Designing a minibinder against Asp3

The target is the accessory Sec system protein Asp3 from Macrococcus, or possibly one domain of it.

Target sequence: MNNIYNIYWNNIDKITFLYGTKLKFVNRCVEFENFQIPAGITIHLWRMKTSFYNNRIHPSLPLLSRNEYYTVQFKYECKPENGIYFVIEFYKKNDEIIETLIVQDKEVDFVYPENADYYQIKMMSASVNQLKFDCITLTHQQLLMDMSNAIDIYNRWSNEVL

Starting binder sequence: SFILEKLRYAVENLPEDVLKDFVRELGRRYAKSGEDEELVRRALEAIERGDEERATEALYEFVRRNGVTYMDLYNVLMEVLARH

This is the structural model for those sequences.
Amino acid sequence: MNNIYNIYWNNIDKITFLYGTKLKFVNRCVEFENFQIPAGITIHLWRMKTSFYNNRIHPSLPLLSRNEYYTVQFKYECKPENGIYFVIEFYKKNDEIIETLIVQDKEVDFVYPENADYYQIKMMSASVNQLKFDCITLTHQQLLMDMSNAIDIYNRWSNEVL
Amino acid sequence: SFILEKLRYAVENLPEDVLKDFVRELGRRYAKSGEDEELVRRALEAIERGDEERATEALYEFVRRNGVTYMDLYNVLMEVLARH
Repeated sequence: MNNIYNIYWNNIDKITFLYGTKLKFVNRCVEFENFQIPAGITIHLWRMKTSFYNNRIHPSLPLLSRNEYYTVQFKYECKPENGIYFVIEFYKKNDEIIETLIVQDKEVDFVYPENADYYQIKMMSASVNQLKFDCITLTHQQLLMDMSNAIDIYNRWSNEVL
Repeated sequence: SFILEKLRYAVENLPEDVLKDFVRELGRRYAKSGEDEELVRRALEAIERGDEERATEALYEFVRRNGVTYMDLYNVLMEVLARH
């Protein structure tokens, strides 16, 4: 199981066709501009599952382990500063929603629910005008590359050498 | 938060000279504005006076504002440790 996943925009959404939208991909980052976008519109959707109608689109979200702890960080800049937010939704196999997380900060910690079959992440407009989006980073909190452990080892080693 | 607690551990447990280099390197790589440079200065000043809480707060705000990931933090830490 990987500790860290980087999740990119990857594909064009319906928002591209909204009047006044400028969307540009630079390497895997996205530059978005629309000065007339309403609040509450979904700007981009990341899915764990491919839909029946999108058989050429790979899943953009990794498989997570139930009851395990994760940190998600959103790497972006936007104008106005609070012009977007994120919604994470967890679903049962029958598509009933289990839980919704509304994330207005650039990061959130969560537990992947025991009864979740899949999840989605939505980027939502809070009347954003300009957005420069890099990626989403998911970190599994049960770490192989642990800063605390590295610090402890360094301190132990340094004391022995002095 | 997970990131905050890892930064707190670093502030509390790294030798002062190593911790200052860690903060300086984060500033060098990720600061985008004068506000970011002010957070770095605030963290360094707090470290020098032994104010671990203020140092942690300034460092965490810097990391959060600039989208510094856990892997970024780990990599910078390892590079700084290797120099000491």

Every structure here is computed, and every effect on binding is a call based on a predicted interface, not a measurement.

The first design makes the substitution L81A in helix 5 of the binder, where the leucine rests against the target's A150 and Y154. With L81A, the binder likely ranks above the starting design. The alanine still meets Y154 but no longer reaches A150, and the binder's H84 also leaves Y154. Fewer contacts can therefore accompany a better prediction, perhaps because a small side chain lets the helix settle more comfortably beside the target's ring. This design becomes the template, the best so far, on which further substitutions are made.

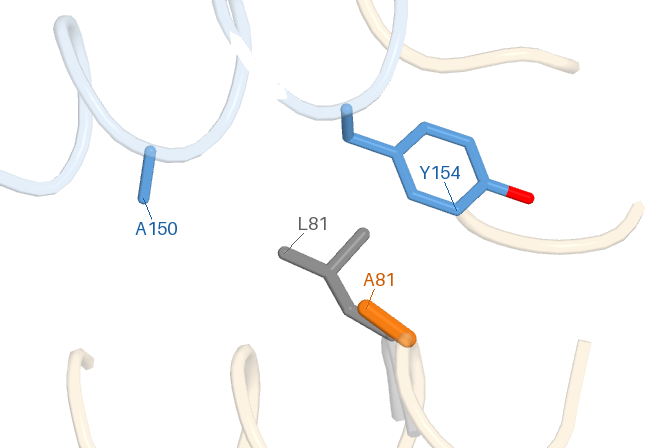
L81A beside the target's A150 and Y154, with the old side chain in gray, the new one in orange and target residues in blue. Only one of the repeated predictions is pictured each time, with dashes for its possible hydrogen bonds; only those that persist from model to model count as bonds in the text.

G67N changes a binder loop glycine that only grazes the target's K75. Carrying G67N, the complex appears more stable than the template. The asparagine lies against K75 and hydrogen bonds to the target's K106 and the backbone of its Y76. Elsewhere, the binder's F2, I3 and T69 gain contacts with the target's T71, E107 and K75, respectively. An amide can both donate and accept hydrogen bonds, which plausibly suits this polar patch. G67N joins the template.

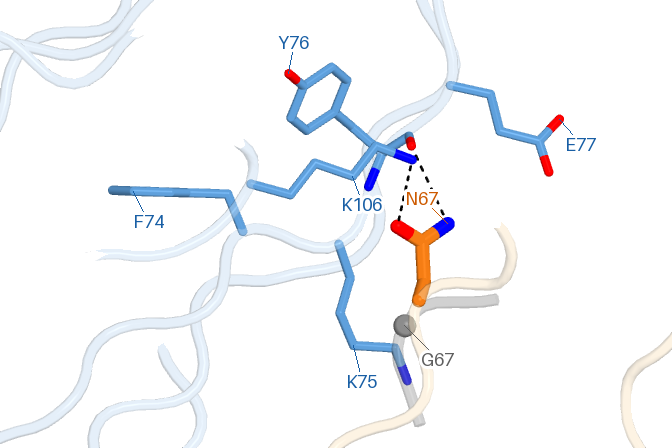
G67N with the target's K75, Y76 and K106.

Y74S replaces a tyrosine in binder helix 5 that lies across the target's M145, D146 and M147. The predicted outcome is a large loss of affinity. Serine makes only a glancing contact with M147. The binder's Y70 loses its hydrogen bond to the M145 backbone, its M71 leaves M145, and its F2 leaves the target's L143. The broad ring probably covers this methionine-rich loop and holds it against neighboring binder residues, which a serine is too small to do. The template keeps Y74.

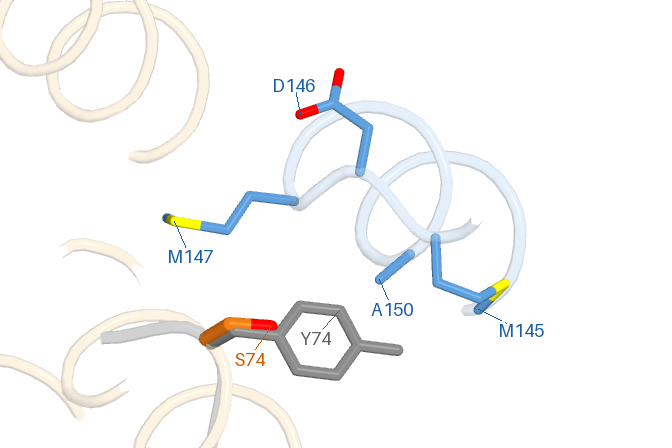
Y74S with the target's M145, D146 and M147.

In binder helix 1, I3Q replaces an isoleucine that sits against the target's Q73 and E107. With I3Q, the binder likely ranks far below the template. Glutamine forms a hydrogen bond to Q73, but the isoleucine's packing is gone, and the binder's L73 loses touch with the target's M147. Even polar residues have carbon stems that a hydrophobic side chain can cover, and a hydrogen bond that competes with water may be a poor exchange for that cover. I3 stays.

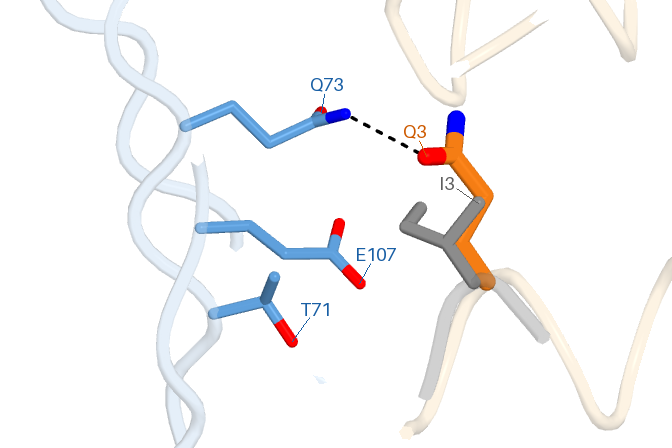
I3Q with the target's T71, Q73 and E107.

Further along helix 1, Y9V replaces a tyrosine that contacts the target's S148, I151 and D152 and hydrogen bonds to D152. Carrying Y9V, the complex appears far less stable than the template. The variant cannot be placed reliably on the target, so there are no new contacts to read. Valine is much shorter and has no hydroxyl, so it presumably gives up both the packing and the hydrogen bond. The template retains Y9.

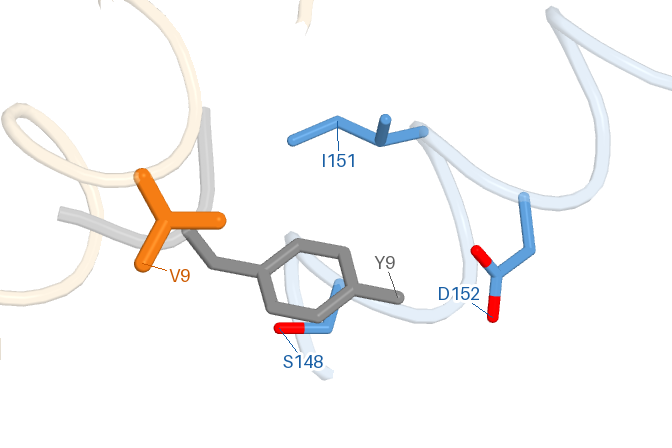
Y9V with the target's S148, I151 and D152.

The next design combines N13T, K32H, N67Y and V68R. In the template, N13 of helix 1 makes a backbone hydrogen bond with the target's N155. The other positions lie in binder loops: K32 forms a salt bridge with the target's E77, N67 engages its K75, Y76 and K106, and V68 makes a backbone hydrogen bond with its Q73. The prediction for this set is a large loss of affinity, with no dependable binding arrangement. A bulky tyrosine beside an arginine might fit poorly near the target's lysines, but no single substitution can be blamed. None is kept.

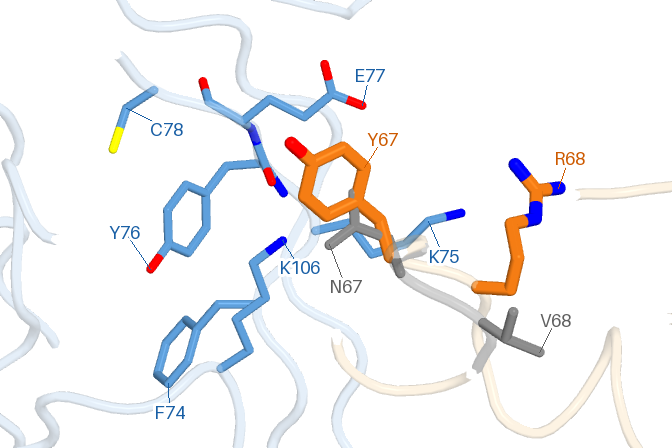
N67Y and V68R, laid onto the earlier design's pose, near the target's K75, Y76, E77 and K106.

Another design brings together N13H, L14R, K32R and L73I. The binder's N13 and K32 again start from their links to the target's N155 and E77, while L14, in a loop, touches the target's I151, and L73, in helix 5, touches its M147. With these substitutions, the binder likely ranks far below the template. Its position on the target is too uncertain to interpret. Putting a charged arginine against hydrophobic I151 is one possible cause, though it is not tested alone. The template is unchanged.

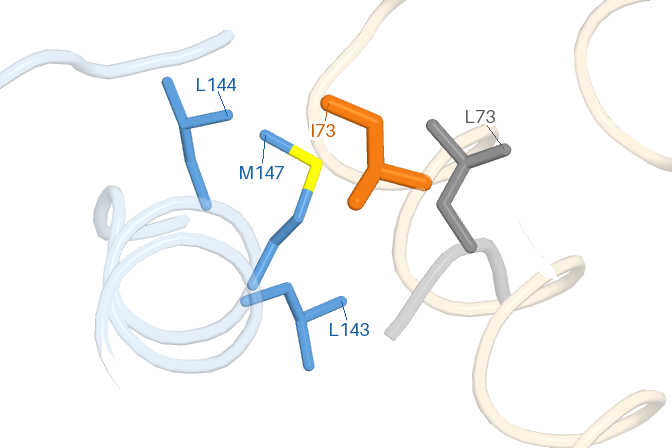
L73I with the target's L143, L144 and M147.

F22G removes a ring from binder helix 2 that only brushes the target's M147. Carrying F22G, the complex appears about as stable as the template. Glycine makes no consistent target contact, and the contacts of helix 5 shift: the binder's L77 leaves the target's M147 and I151, while its Y74 and M78 reach A150. The binder's I3 also meets the target's T71. The ring seems dispensable for the predicted interface, although glycine generally weakens a helix. F22G is not carried forward.

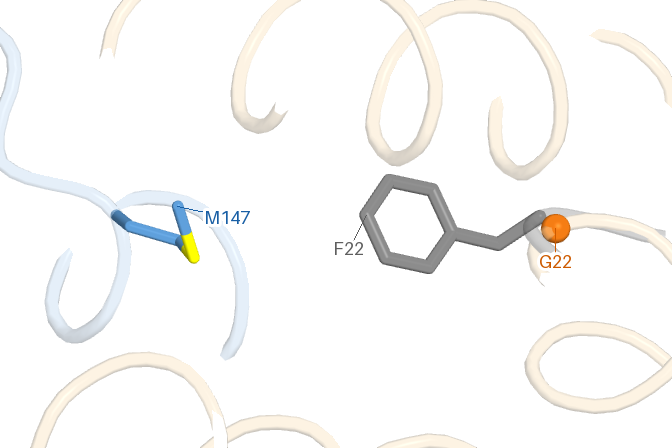
F22G near the target's M147.

L73F enlarges the helix 5 leucine that rests on the target's M147. The predicted outcome is essentially no change in affinity. Phenylalanine keeps that contact. The binder's I3 and M78 pick up the target's T71 and A150, while its Y74 loses D146. Methionine is flexible and can probably accommodate either hydrophobic side chain, so the extra size brings no evident benefit. L73 remains.

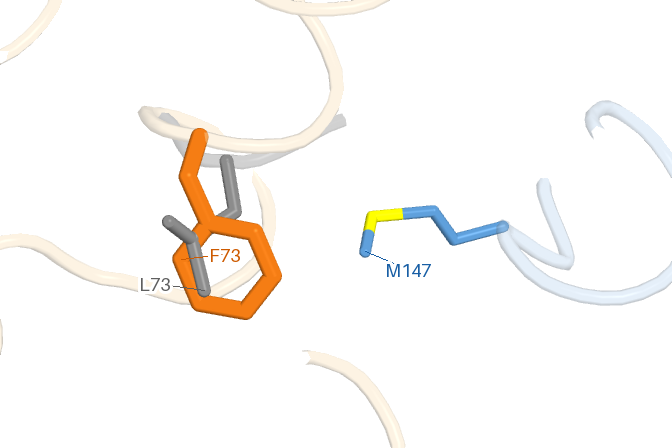
L73F against the target's M147.

At the binder's N terminus, S1N replaces a serine that hydrogen bonds to the target's E107. With S1N, the binder likely ranks far below the template. Asparagine also hydrogen bonds to E107, so the contacts do not explain the drop. The template keeps its serine.

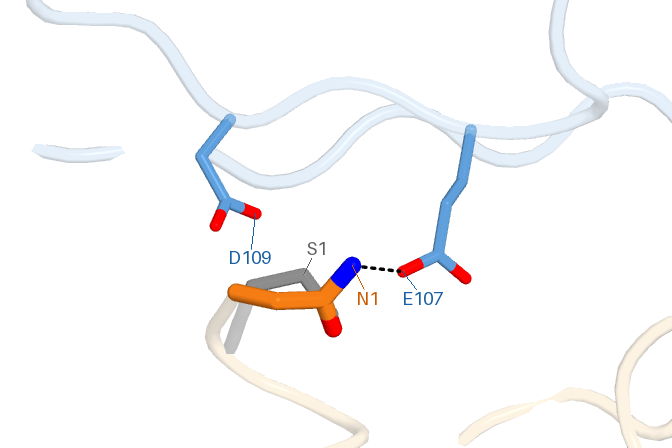
S1N with the target's E107 and D109.

F22Y, E35V, R64K and N67G are then tried together. The binder's F22 lightly touches the target's M147, E35 in helix 3 has no lasting target contact, and R64 in helix 4 forms a salt bridge with the target's D105. N67 holds its contacts with the target's K75, Y76 and K106. Carrying this combination, the complex appears more stable than the template.

K64 preserves the salt bridge and also lies against D105 and E107. Y22 and V35 remain as peripheral as their predecessors, while G67 gives up the asparagine's hydrogen bonds and only skims the target's Q73 and K75. The binder's F2 trades the target's T71 and L143 for L144, which Y70 now touches too. The binder's T69 leaves the target's K75, and its K32 comes near that lysine, a potentially repulsive pairing. The closer fit of K64 may help, but the credit belongs to the set. Asparagine at 67, favored earlier, is evidently not required in this setting. All four substitutions enter the template.

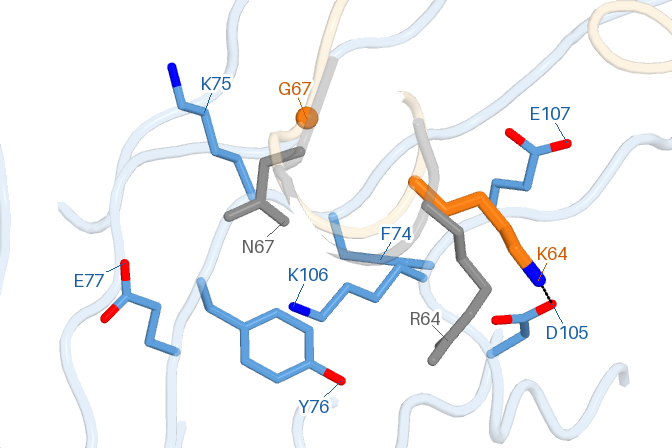
N67G and R64K with the target's K75, Y76, D105, K106 and E107.

M71T shortens a methionine in binder helix 5 that, in this template, makes only slight contact with the target's N3, I4 and L144. The prediction is about the same affinity. Threonine is likewise in loose contact with I4 and L144. Neither side chain engages this patch firmly, which probably explains why the exchange matters little. M71T is not adopted.

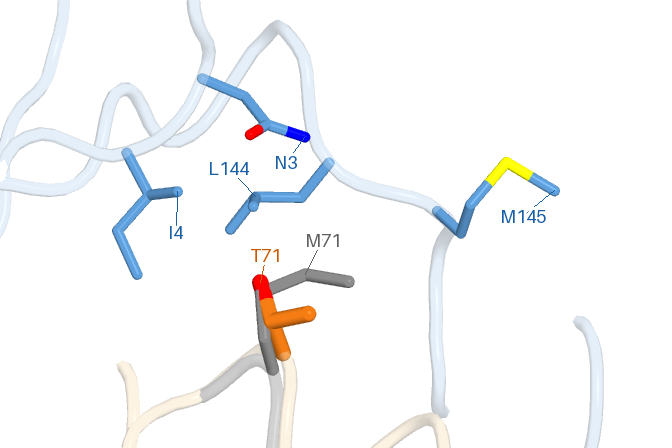
M71T near the target's N3, I4 and L144.

The following design carries F2Y, V18L, K32L and Y60F. The binder's F2 contacts the target's Q141 and L144 and makes a backbone hydrogen bond with D109. V18 in helix 2 touches the target's Y154, K32 lies near its K75, and Y60 in helix 4 both rests on and hydrogen bonds to its E107. With these substitutions, the binder likely ranks far below the template, and no trustworthy pose emerges. Y60F removes a hydrogen-bonding hydroxyl, and F2Y and V18L add bulk at occupied sites, but their effects cannot be separated. Any benefit from removing the charge at K32 is hidden. The set is dropped.

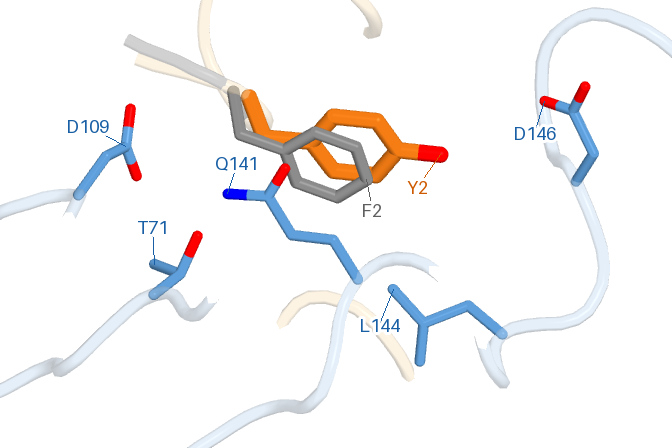
F2Y, laid onto the earlier design's pose, with the target's D109, Q141 and L144.

Y74I returns to the binder tyrosine that spans the target's M145, D146 and M147. Carrying Y74I, the complex appears less stable than the template. Isoleucine reaches both methionines but not D146. The binder's Y70 loses its hydrogen bond to the M145 backbone and shifts from the target's L144 to T139 and L143. The binder's F2 also leaves L144, while its Y22 settles on M147. The predicted loss is milder than with serine, though the templates differ. Together the two designs suggest that hydrophobic bulk does part of the job and the tyrosine ring does it more fully. Y74 stays.

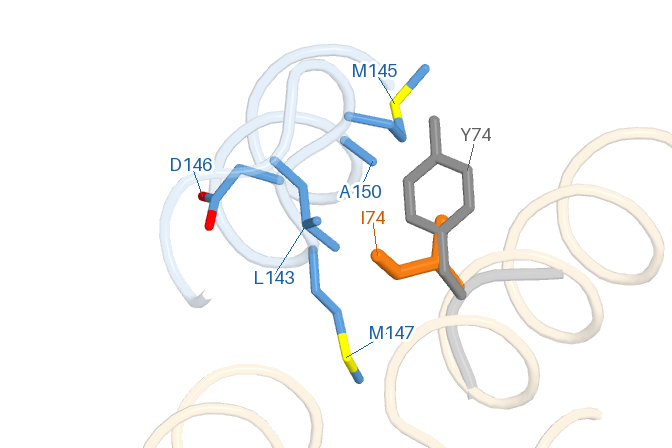
Y74I with the target's M145, D146 and M147.

N66Q lengthens an asparagine in binder helix 4 that is only marginally in contact with the target's K75. The predicted outcome is no appreciable change in affinity. Glutamine has the same faint contact, so moving the amide outward by one carbon apparently finds no new partner. The template keeps N66.

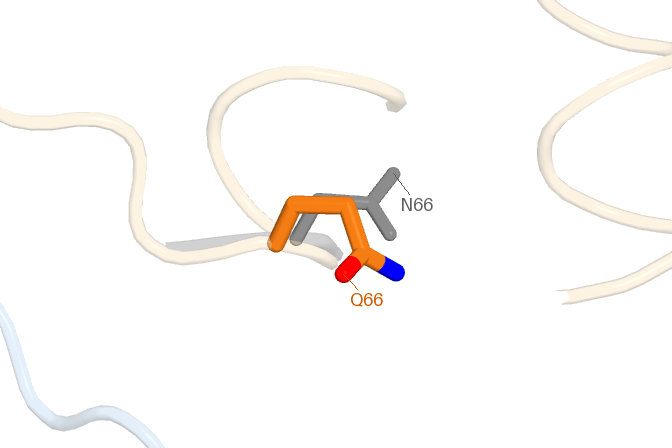
N66Q, with no target residue close enough to be drawn.

M71H revisits the binder methionine that sits loosely beside the target's N3, I4 and L144. With M71H, the binder likely ranks above the template. Histidine hydrogen bonds to N3 and fits against both N3 and I4. Its ring offers a flat surface together with polar nitrogens, a combination that methionine and threonine lack and that seems to suit an amide beside a hydrophobic residue. M71H is kept.

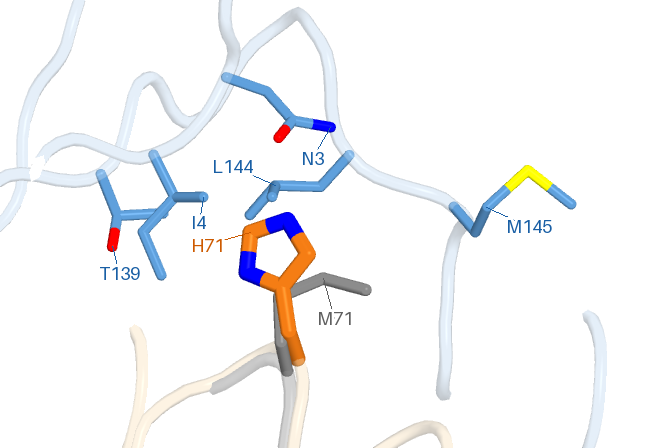
M71H with the target's N3, I4 and L144.

This is the best design overall. It differs from the start by F22Y, E35V, R64K, M71H and L81A, with position 67 back at glycine. Its interface is predicted with confidence, and it ranks far above the starting design in predicted binding.

Final binder sequence: SFILEKLRYAVENLPEDVLKDYVRELGRRYAKSGVDEELVRRALEAIERGDEERATEALYEFVKRNGVTYHDLYNVLMEVAARH

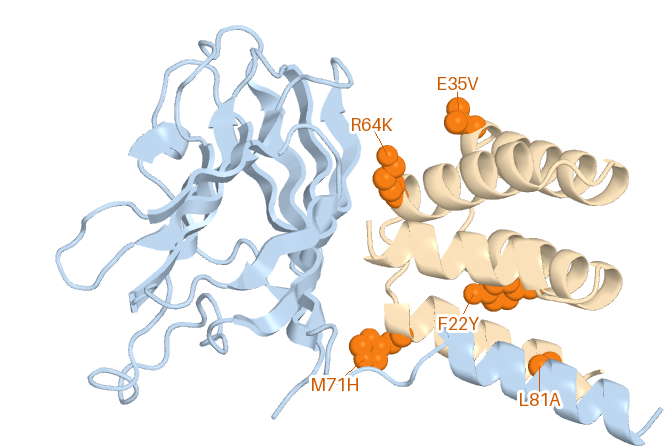
The whole final complex, with the target in pale blue, the binder in pale orange and the side chains that differ from the start as orange spheres.

For this target, the predictions favor tyrosine at binder position 74 over the target's M145 to M147, tyrosine at 9 against I151 and D152, isoleucine at 3 against Q73 and E107, and serine at 1 beside E107. Around these, they favor histidine at 71 for the target's N3 and I4, and a small residue at 81 beside Y154. The binder's F2, Y60, K64 and Y70 also carry the modelled interface, with rings for packing, hydroxyls available for hydrogen bonds and a positive charge facing the target's D105, although none is tested alone. Positions 22 and 66 appear tolerant, 73 accepts leucine or phenylalanine, and 67 can be asparagine or glycine depending on its setting.

The predictions argue against shrinking the tyrosines at 9 and 74, exchanging the packing at 3 for a hydrogen bond, or assuming that a preserved hydrogen bond at 1 makes a substitution harmless. Changing several established contacts at once is also risky, and it leaves the cause of any predicted loss unknown.